The target is a corrinoid adenosyltransferase from the candidate phyla of bacteria.

Target sequence: MKTTFYTGVGDKGISNTGKKQFAKDDPIFMLLGSLDECTSWLGLAKVTASGDSKMKRIGNWLLALQEMMFIAQAEVATIAFDYGKYEDKIRKFPFIKENHTHDCEEMIGKIDQELPMLRSFILPGGCELAAQCDIARTIARKAERYAVITTRTVKFSAELLAFLNRLSSALFALGRYANFLKGIAEEHPRY

Starting minibinder sequence: MTVLESVKELAERVEEDPGMTISDVVEELSEILEKHKNDNEDVKEFLEMLSDVNVDIVSSVMSPQQFIAMIRSYFLNVLDEE

A model of the two together, with the target as the first chain:
């Protein structure tokens, strides 16, 4: 019986070398591209944070998120290995665990304790760091959508999906915190 | 030299050489693991798994730097080297 990360759909007529083939437009490539784009924006945000001593805590959290992003990317990339032959060995690669989502929740909770309650929609932006966090947030949401689409052909762990869901919330919180530390008032749409 | 030390050295070469491909990394890693396969069952099993890896998928989704970091993380989890 085939296990997690195996599908029967799309494998028919696959090469006799035993390697899986994916169409270039397979959503898994969009997922991985979005994760890479997101973590690259986290890298830029870290550079921005390093230029301001007030942002040291945000910089440390951005690094922690990048470390989790690497684990997520590595977990998805395990599709390059033959699960039918090597499932027990493949599962020894780093995988997202519940504590990664909990760490995101802890970041959010610590920030929420310092910020005023959000009453309405806020416009993205403010300081440069907040704007960069907002860009990364939208890319994290794009990655989550591609992960959901990809579940039609690849089974992802509940832990990975939970992390991708929480990542965008963490980035929203970081953007708000950056503006708070700079004393920049949040802007709301005018009706 | 231990597996972890050899993989660390390969990772450093990959970081310094933008011309290295996933195929190059697989080849060099295989050479490292061949030297150790009779000393450690986890190494032997990984070498077998690596011989079946879909290089085209890896190349499509990871840089060589990310790939070797993924491999290093695997061995940090499974090897008890000092």
């Amino acid at each position: 019986m085939k296990t997690t990360f195996y599908t029967g759909v799309g494998d028919k007529g696959i090469s006799n070398t035993g390697k899986k083939q994916f169409a270039k437009d397979d959503p898994i490539f969009m997922l991985l591209g979005s994760l890479d784009e997101c973590t690259s924006w986290l890298g830029l945000a870290k550079v921005t944070a390093s230029g301001d001593s007030k942002m040291k805590r945000i910089g440390n959290w951005l690094l922690a998120l990048q470390e989790m992003m690497f684990i997520a990317q590595a977990e998805v990339a395990t599709i390059a290995f033959d699960y039918g032959k090597y499932e027990d060995k493949i599962r020894k690669f780093p995988f997202i665990k519940e504590n990664h989502t909990h760490d995101c929740e802890e970041m959010i909770g610590k920030i929420d304790q310092e910020l005023p309650m959000l009453r309405s929609f806020i416009l993205p932006g403010g300081c440069e760091l907040a704007a960069q966090c907002d860009i990364a947030r939208t890319i994290a949401r794009k990655a989550e959508r591609y992960a959901v689409i990809t579940t039609r052909t690849v089974k992802f762990s509940a832990e990975l999906l939970a992390f991708l869901n929480r990542l965008s919330s963490a980035l929203f919180a970081l953007g708000r915190y950056a503006n708070f530390l700079k004393g920049i008032a949040e802007e709301h749409p005018r009706y | 030299m231990t597996v972890l030390e050899s993989v660390k050295e390969l990772a450093e070469r990959v970081e310094e050489d933008p011309g290295m491909t996933i195929s190059d990394v697989v080849e060099e890693l295989s050479e490292i693991l061949e030297k150790h396969k009779n000393d450690n069952e986890d190494v032997k099993e990984f070498l077998e798994m690596l011989s079946d890896v879909n290089v085209d998928i890896v190349s499509s989704v990871m840089s060589p730097q990310q790939f070797i970091a993924m491999i290093r993380s695997y061995f940090l989890n499974v090897l008890d080297e000092e």

All structures and effects on binding here are computed rather than measured, and they may be mistaken.

What happens when the binder takes V53S, N54Q and Y74H together? This variant is predicted to destabilize the complex severely. In the starting design, the binder's loop residues V53 and N54 rest on target A80, with V53 also reaching F81, while binder Y74 lies against target K92 and F93. Losing nonpolar surface at both sites may be costly, but the variant has no reliable modelled pose to check. The starting sequence remains the working design.

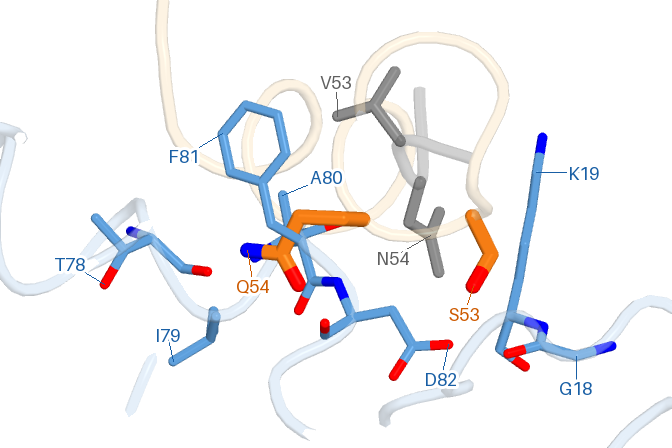
N54Q and V53S laid onto the earlier pose near target K19, A80 and F81, with old side chains in gray, new ones in orange and target residues in blue. Throughout, dashed lines are the polar contacts of just the one model drawn; only those that persist from model to model count as bonds in the text.

How about E48L with N77K? Predicted binding diminishes sharply, and neither change is kept. Binder position 48, in helix 3, retains its backbone hydrogen bond to target Y86. The likelier trouble is in helix 5, where N77 donates a hydrogen bond to the backbone of target K92. The lysine loses that bond and only grazes K92, perhaps also repelled by its like charge.

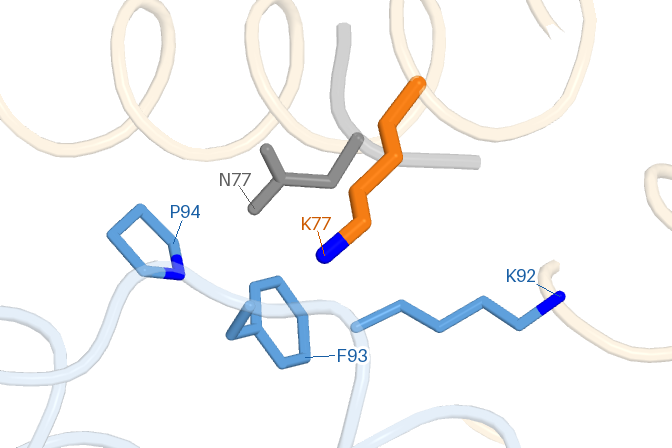
N77K beside target K92, F93 and P94.

What do F46L and V61A do? Together they are predicted to boost binding, and both enter the working design. In helix 4, binder V61 touches target F29 and L32. Alanine gives up F29 but keeps L32, adds A77 and makes a backbone hydrogen bond to Q73, suggesting that a smaller side chain lets the helix settle closer. Binder L46 loses most of the phenylalanine's contact with target F93, so its contacts offer no obvious reason for the gain.

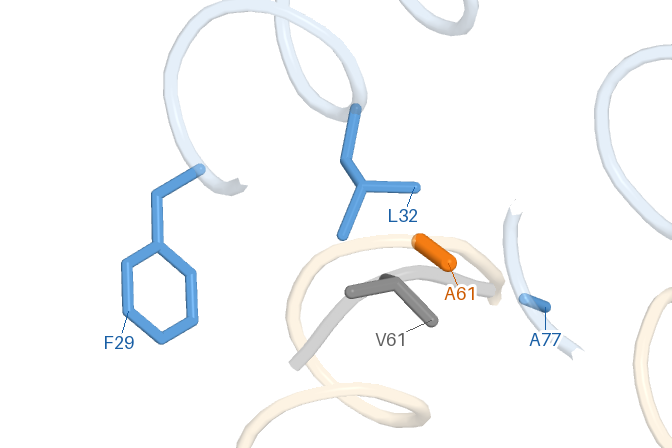
V61A with target F29, L32 and A77.

Where does pairing M62I with M70N lead? The pair is predicted to destabilize the complex and is dropped. Binder M70, in helix 5, covers target A74, A77 and F93. The shorter, polar asparagine reaches F93 and P94 but leaves both alanines, probably a poor trade on a nonpolar patch. In the preceding loop, binder I62 exchanges the methionine's contacts with target F70 and A74 for one with A77. Two salt bridges to target K92 also disappear, though one forms to K89.

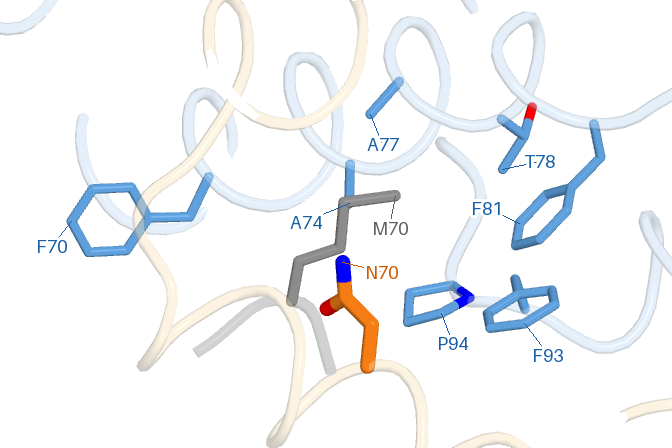
M70N among target A74, A77, F93 and P94.

What comes of L47I, A61E and V78I? The model predicts a large loss of binding and finds no dependable pose, so the working design stands. Binder L47 has no steady target contact, and V78 touches target K92. A61E is the natural suspect, since it puts a long, charged side chain where alanine nestles against target L32 and A77, but the three effects cannot be separated.

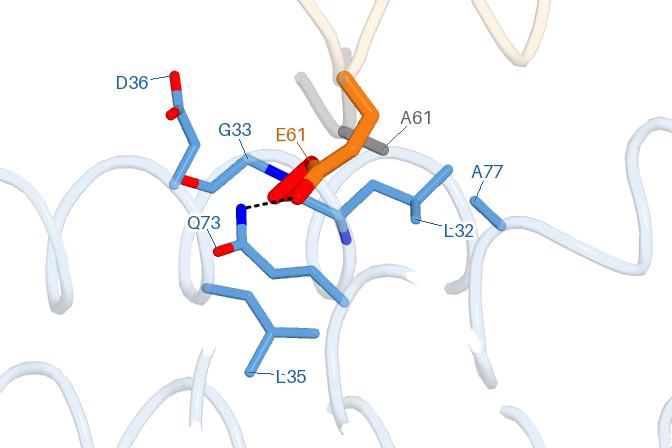
A61E near target L32, D36, Q73 and A77.

How does the binder respond to E45N, E48D and M62Q? These changes are predicted to diminish binding and are set aside. Binder D48 keeps the glutamate's contacts with target Y86, but the neutral N45 cannot maintain the salt bridge to target K92. Binder Q62 touches only A77, where methionine spans target F70, Q73 and A74. Both the lost charge and the reduced nonpolar contact could contribute.

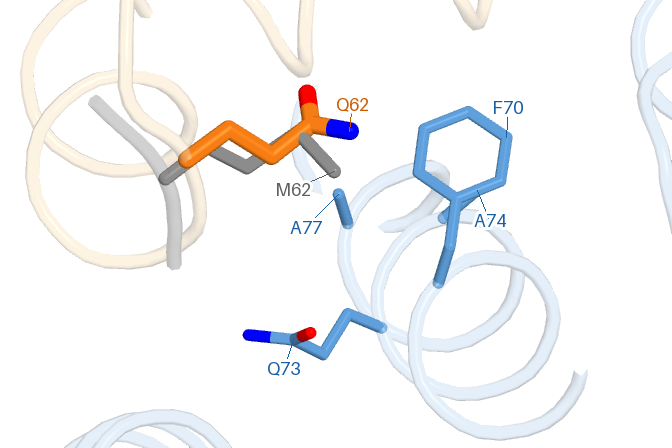
M62Q with target F70, Q73, A74 and A77.

What is the effect of I57V, S60N and Y74F? Predicted stability is essentially unchanged, and the working design stays as it is. In helix 4, binder V57 reaches the same target residues as isoleucine (F22, F29, I79 and A80), while N60 keeps F29 and adds K24. Binder F74 meets target K92 and F93 just as tyrosine does, so the hydroxyl appears dispensable. Contacts gained and lost elsewhere may cancel out.

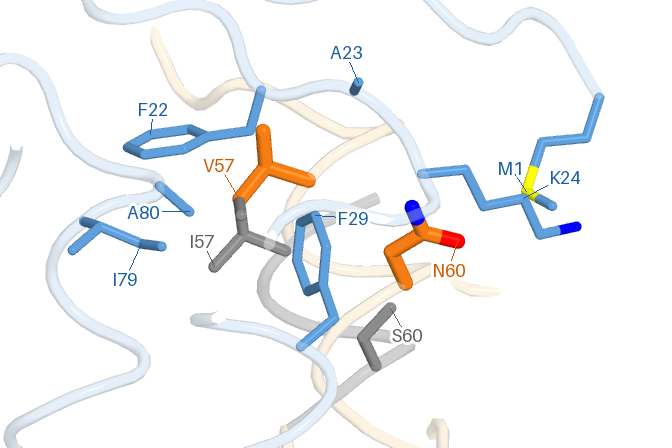
I57V and S60N near target F22, K24, F29, I79 and A80.

And if I57M is combined with M62I? The complex is predicted to be much less stable, and the variant is discarded. Binder M57 keeps all its target neighbors and even adds I28, a reminder that touching more residues need not mean a better design. Binder I62, however, loses target F70, Q73 and A74 and scarcely reaches A77. Isoleucine branches right next to the backbone, which may suit this loop poorly.

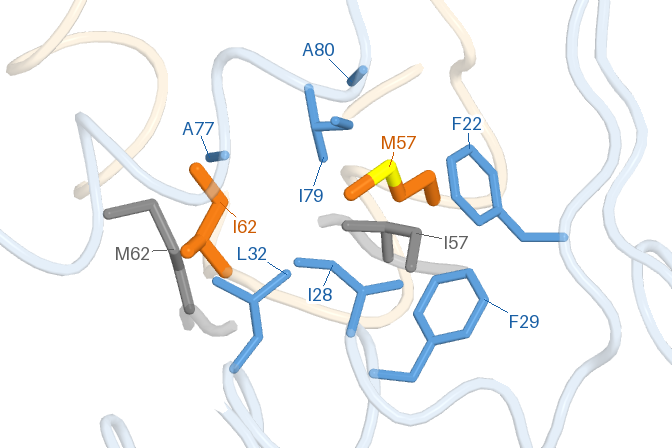
I57M and M62I with target F22, I28, F29, A77 and I79.

What follows from S30A and N54D? Binding is predicted to diminish, so neither is adopted. Binder position 30, in helix 2, makes no steady target contact either way. Binder D54 preserves the backbone pairing with target A80 but loses the asparagine's hydrogen bond to the backbone of target K20. An amide can donate such a bond and a charged carboxylate cannot, which plausibly explains the decline.

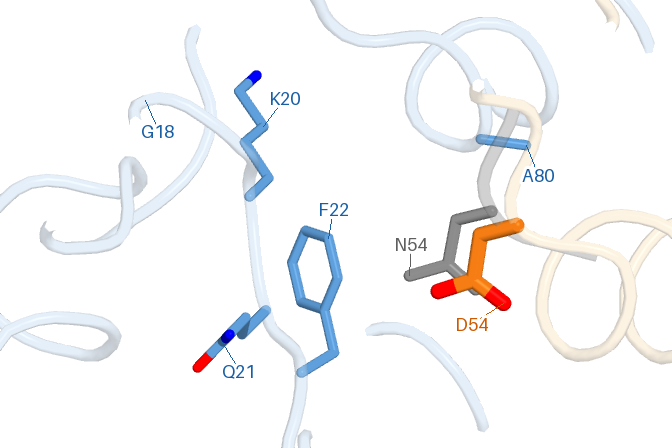
N54D beside target K20 and A80.

How do M62L and Y74F fare as a pair? They are predicted to stabilize the complex, and both are carried forward. Binder L62 sits against target Q73 and A77, and F74 retains K92 and F93. Binder D42 and E45 gain salt bridges to target K89, with E45 giving up K92. Y74F also appeared in the variant that made no difference, which points tentatively to the leucine, though neither change is tested alone.

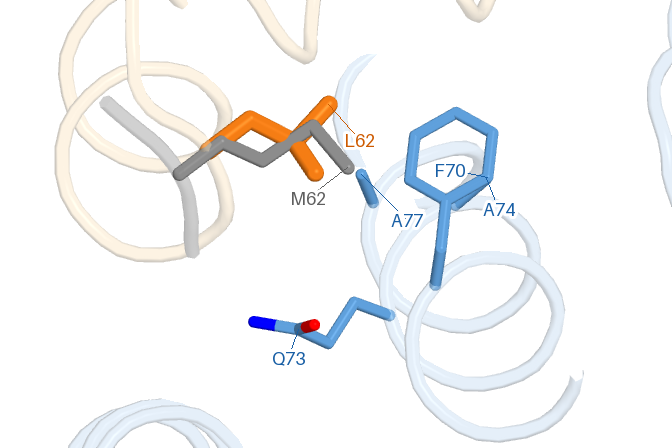
M62L with target F70, Q73, A74 and A77.

What about V55T alongside I71L? This variant is predicted to destabilize the complex and is not retained. Binder position 55 has no steady target contact before or after, and position 71 touches target F93 with either side chain. Elsewhere some contacts form, while the binder's L50, A69 and S73 lose target F81, F70 and P94, respectively. A subtle repacking may be responsible, but the changed residues' own contacts do not explain the result.

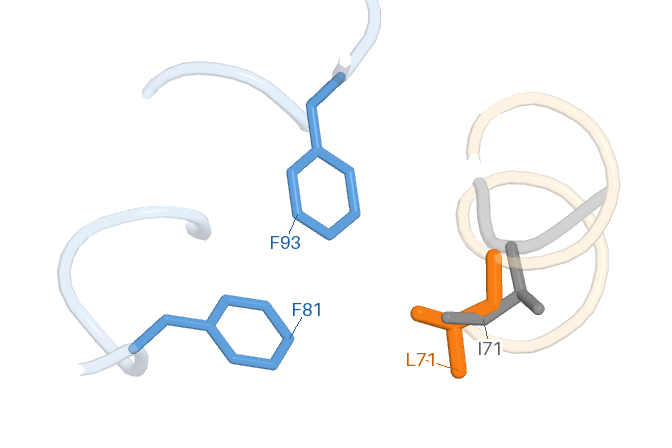
I71L near target F81 and F93.

What do M49V and V53N bring? A steep drop in binding is predicted, and the working design is kept. From helix 3, binder M49 reaches target F81, Y86, K89, I90 and F93, whereas valine manages only F81. Binder N53 leaves the A80 and F81 surface that valine covers, and the whole binder shifts. Shortening one hydrophobic anchor while making its neighbor polar probably removes too much of what holds the pose.

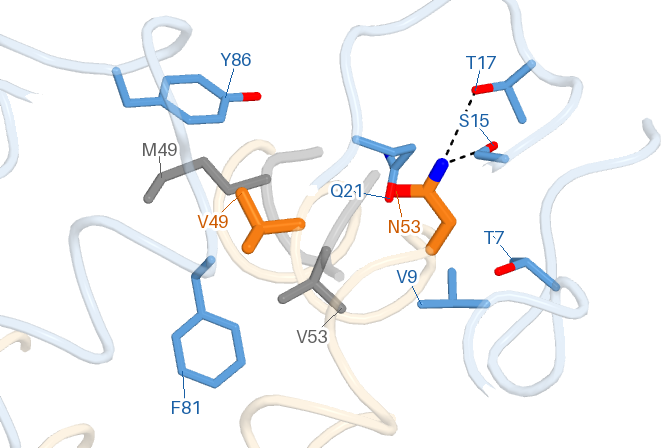
M49V and V53N with target Q21, F81 and Y86.

How do D42E and L62I play out? Although chemically conservative, they are predicted to destabilize the complex greatly and are rejected. Binder E42 has the same charge as aspartate yet loses the salt bridge to target K89. Binder I62 still touches target Q73 and A77, so its contacts reveal little. Every variant with isoleucine here fares worse, however, consistent with a problem of shape.

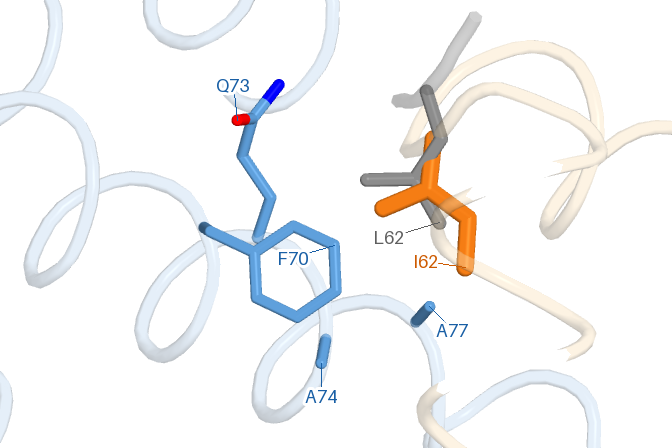
L62I beside target F70, Q73, A74 and A77.

What results from M49I, S60M and N77Y? The trio is predicted to diminish binding and is left behind. Binder I49 holds target F81, Y86 and K89 but misses I90 and F93. As with valine, the pose shifts, suggesting that methionine's reach matters. Binder M60 adds target K24 to its F29 contact, while Y77 trades the hydrogen bond to the backbone of target K92 for contact with P94.

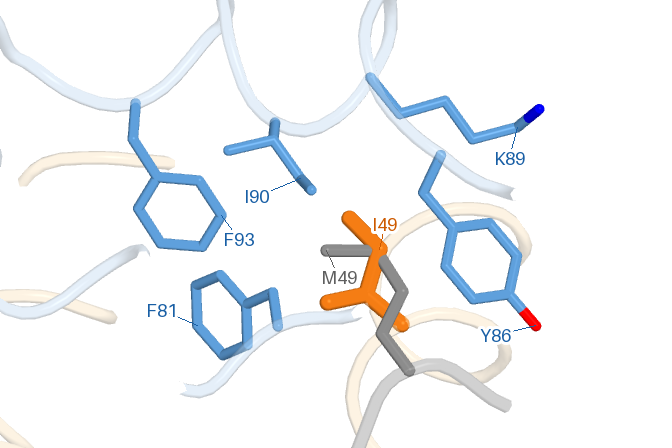
M49I among target F81, Y86, K89, I90 and F93.

What happens with V58I, S60A and S73I? Together they are predicted to boost binding, and all three are kept. In helix 4, binder V58 only brushes target A80, while isoleucine rests on both A77 and A80. Binder A60 adds target L32 to F29, and I73 in helix 5 adds target F70 to P94. Each change brings more nonpolar character to a hydrophobic surface, so the credit may be shared.

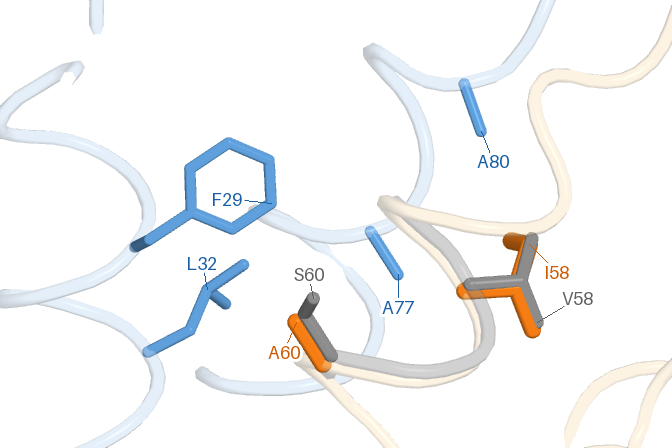
S60A and V58I with target F29, L32, A77 and A80.

That variant is the best overall. It carries F46L, V58I, S60A, V61A, M62L, S73I and Y74F, and is predicted to bind far more strongly than the starting design.

Final sequence: MTVLESVKELAERVEEDPGMTISDVVEELSEILEKHKNDNEDVKELLEMLSDVNVDIISAALSPQQFIAMIRIFFLNVLDEE

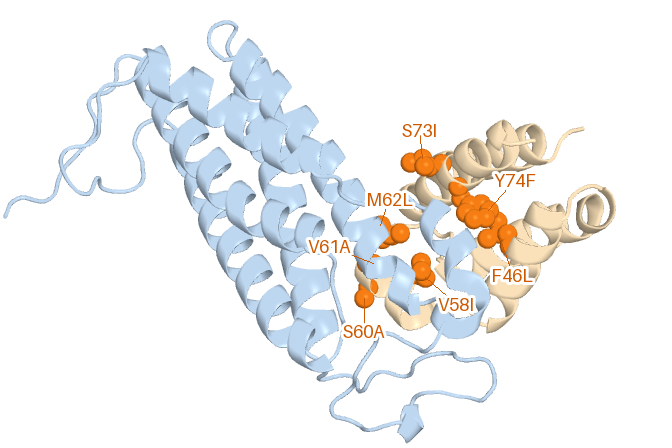
The final complex, with the target in pale blue, the binder in pale orange and side chains that differ from the start as orange spheres.

The predictions favor a binder that covers this target's hydrophobic surface with closely fitted side chains, though the grouped changes leave individual contributions uncertain. Binder position 49 favors a long, flexible methionine reaching target F81, Y86, I90 and F93, supported by a nonpolar V53. Along helix 4, branched hydrophobic residues at 57 and 58 and small alanines at 60 and 61 suit the patch formed by target F22, F29, L32, A77 and A80. Binder L62, M70, I71, I73 and an aromatic ring at 74 extend the coverage across target F70, F93 and P94.

At the edges, the predictions favor the binder's acidic D42 and E45 facing target K89, and asparagines at 54 and 77 that can hydrogen bond to the target's backbone. They argue against shortening binder M49, putting polar residues at 53 or 70, placing a bulky charge at 61, or using isoleucine at 62.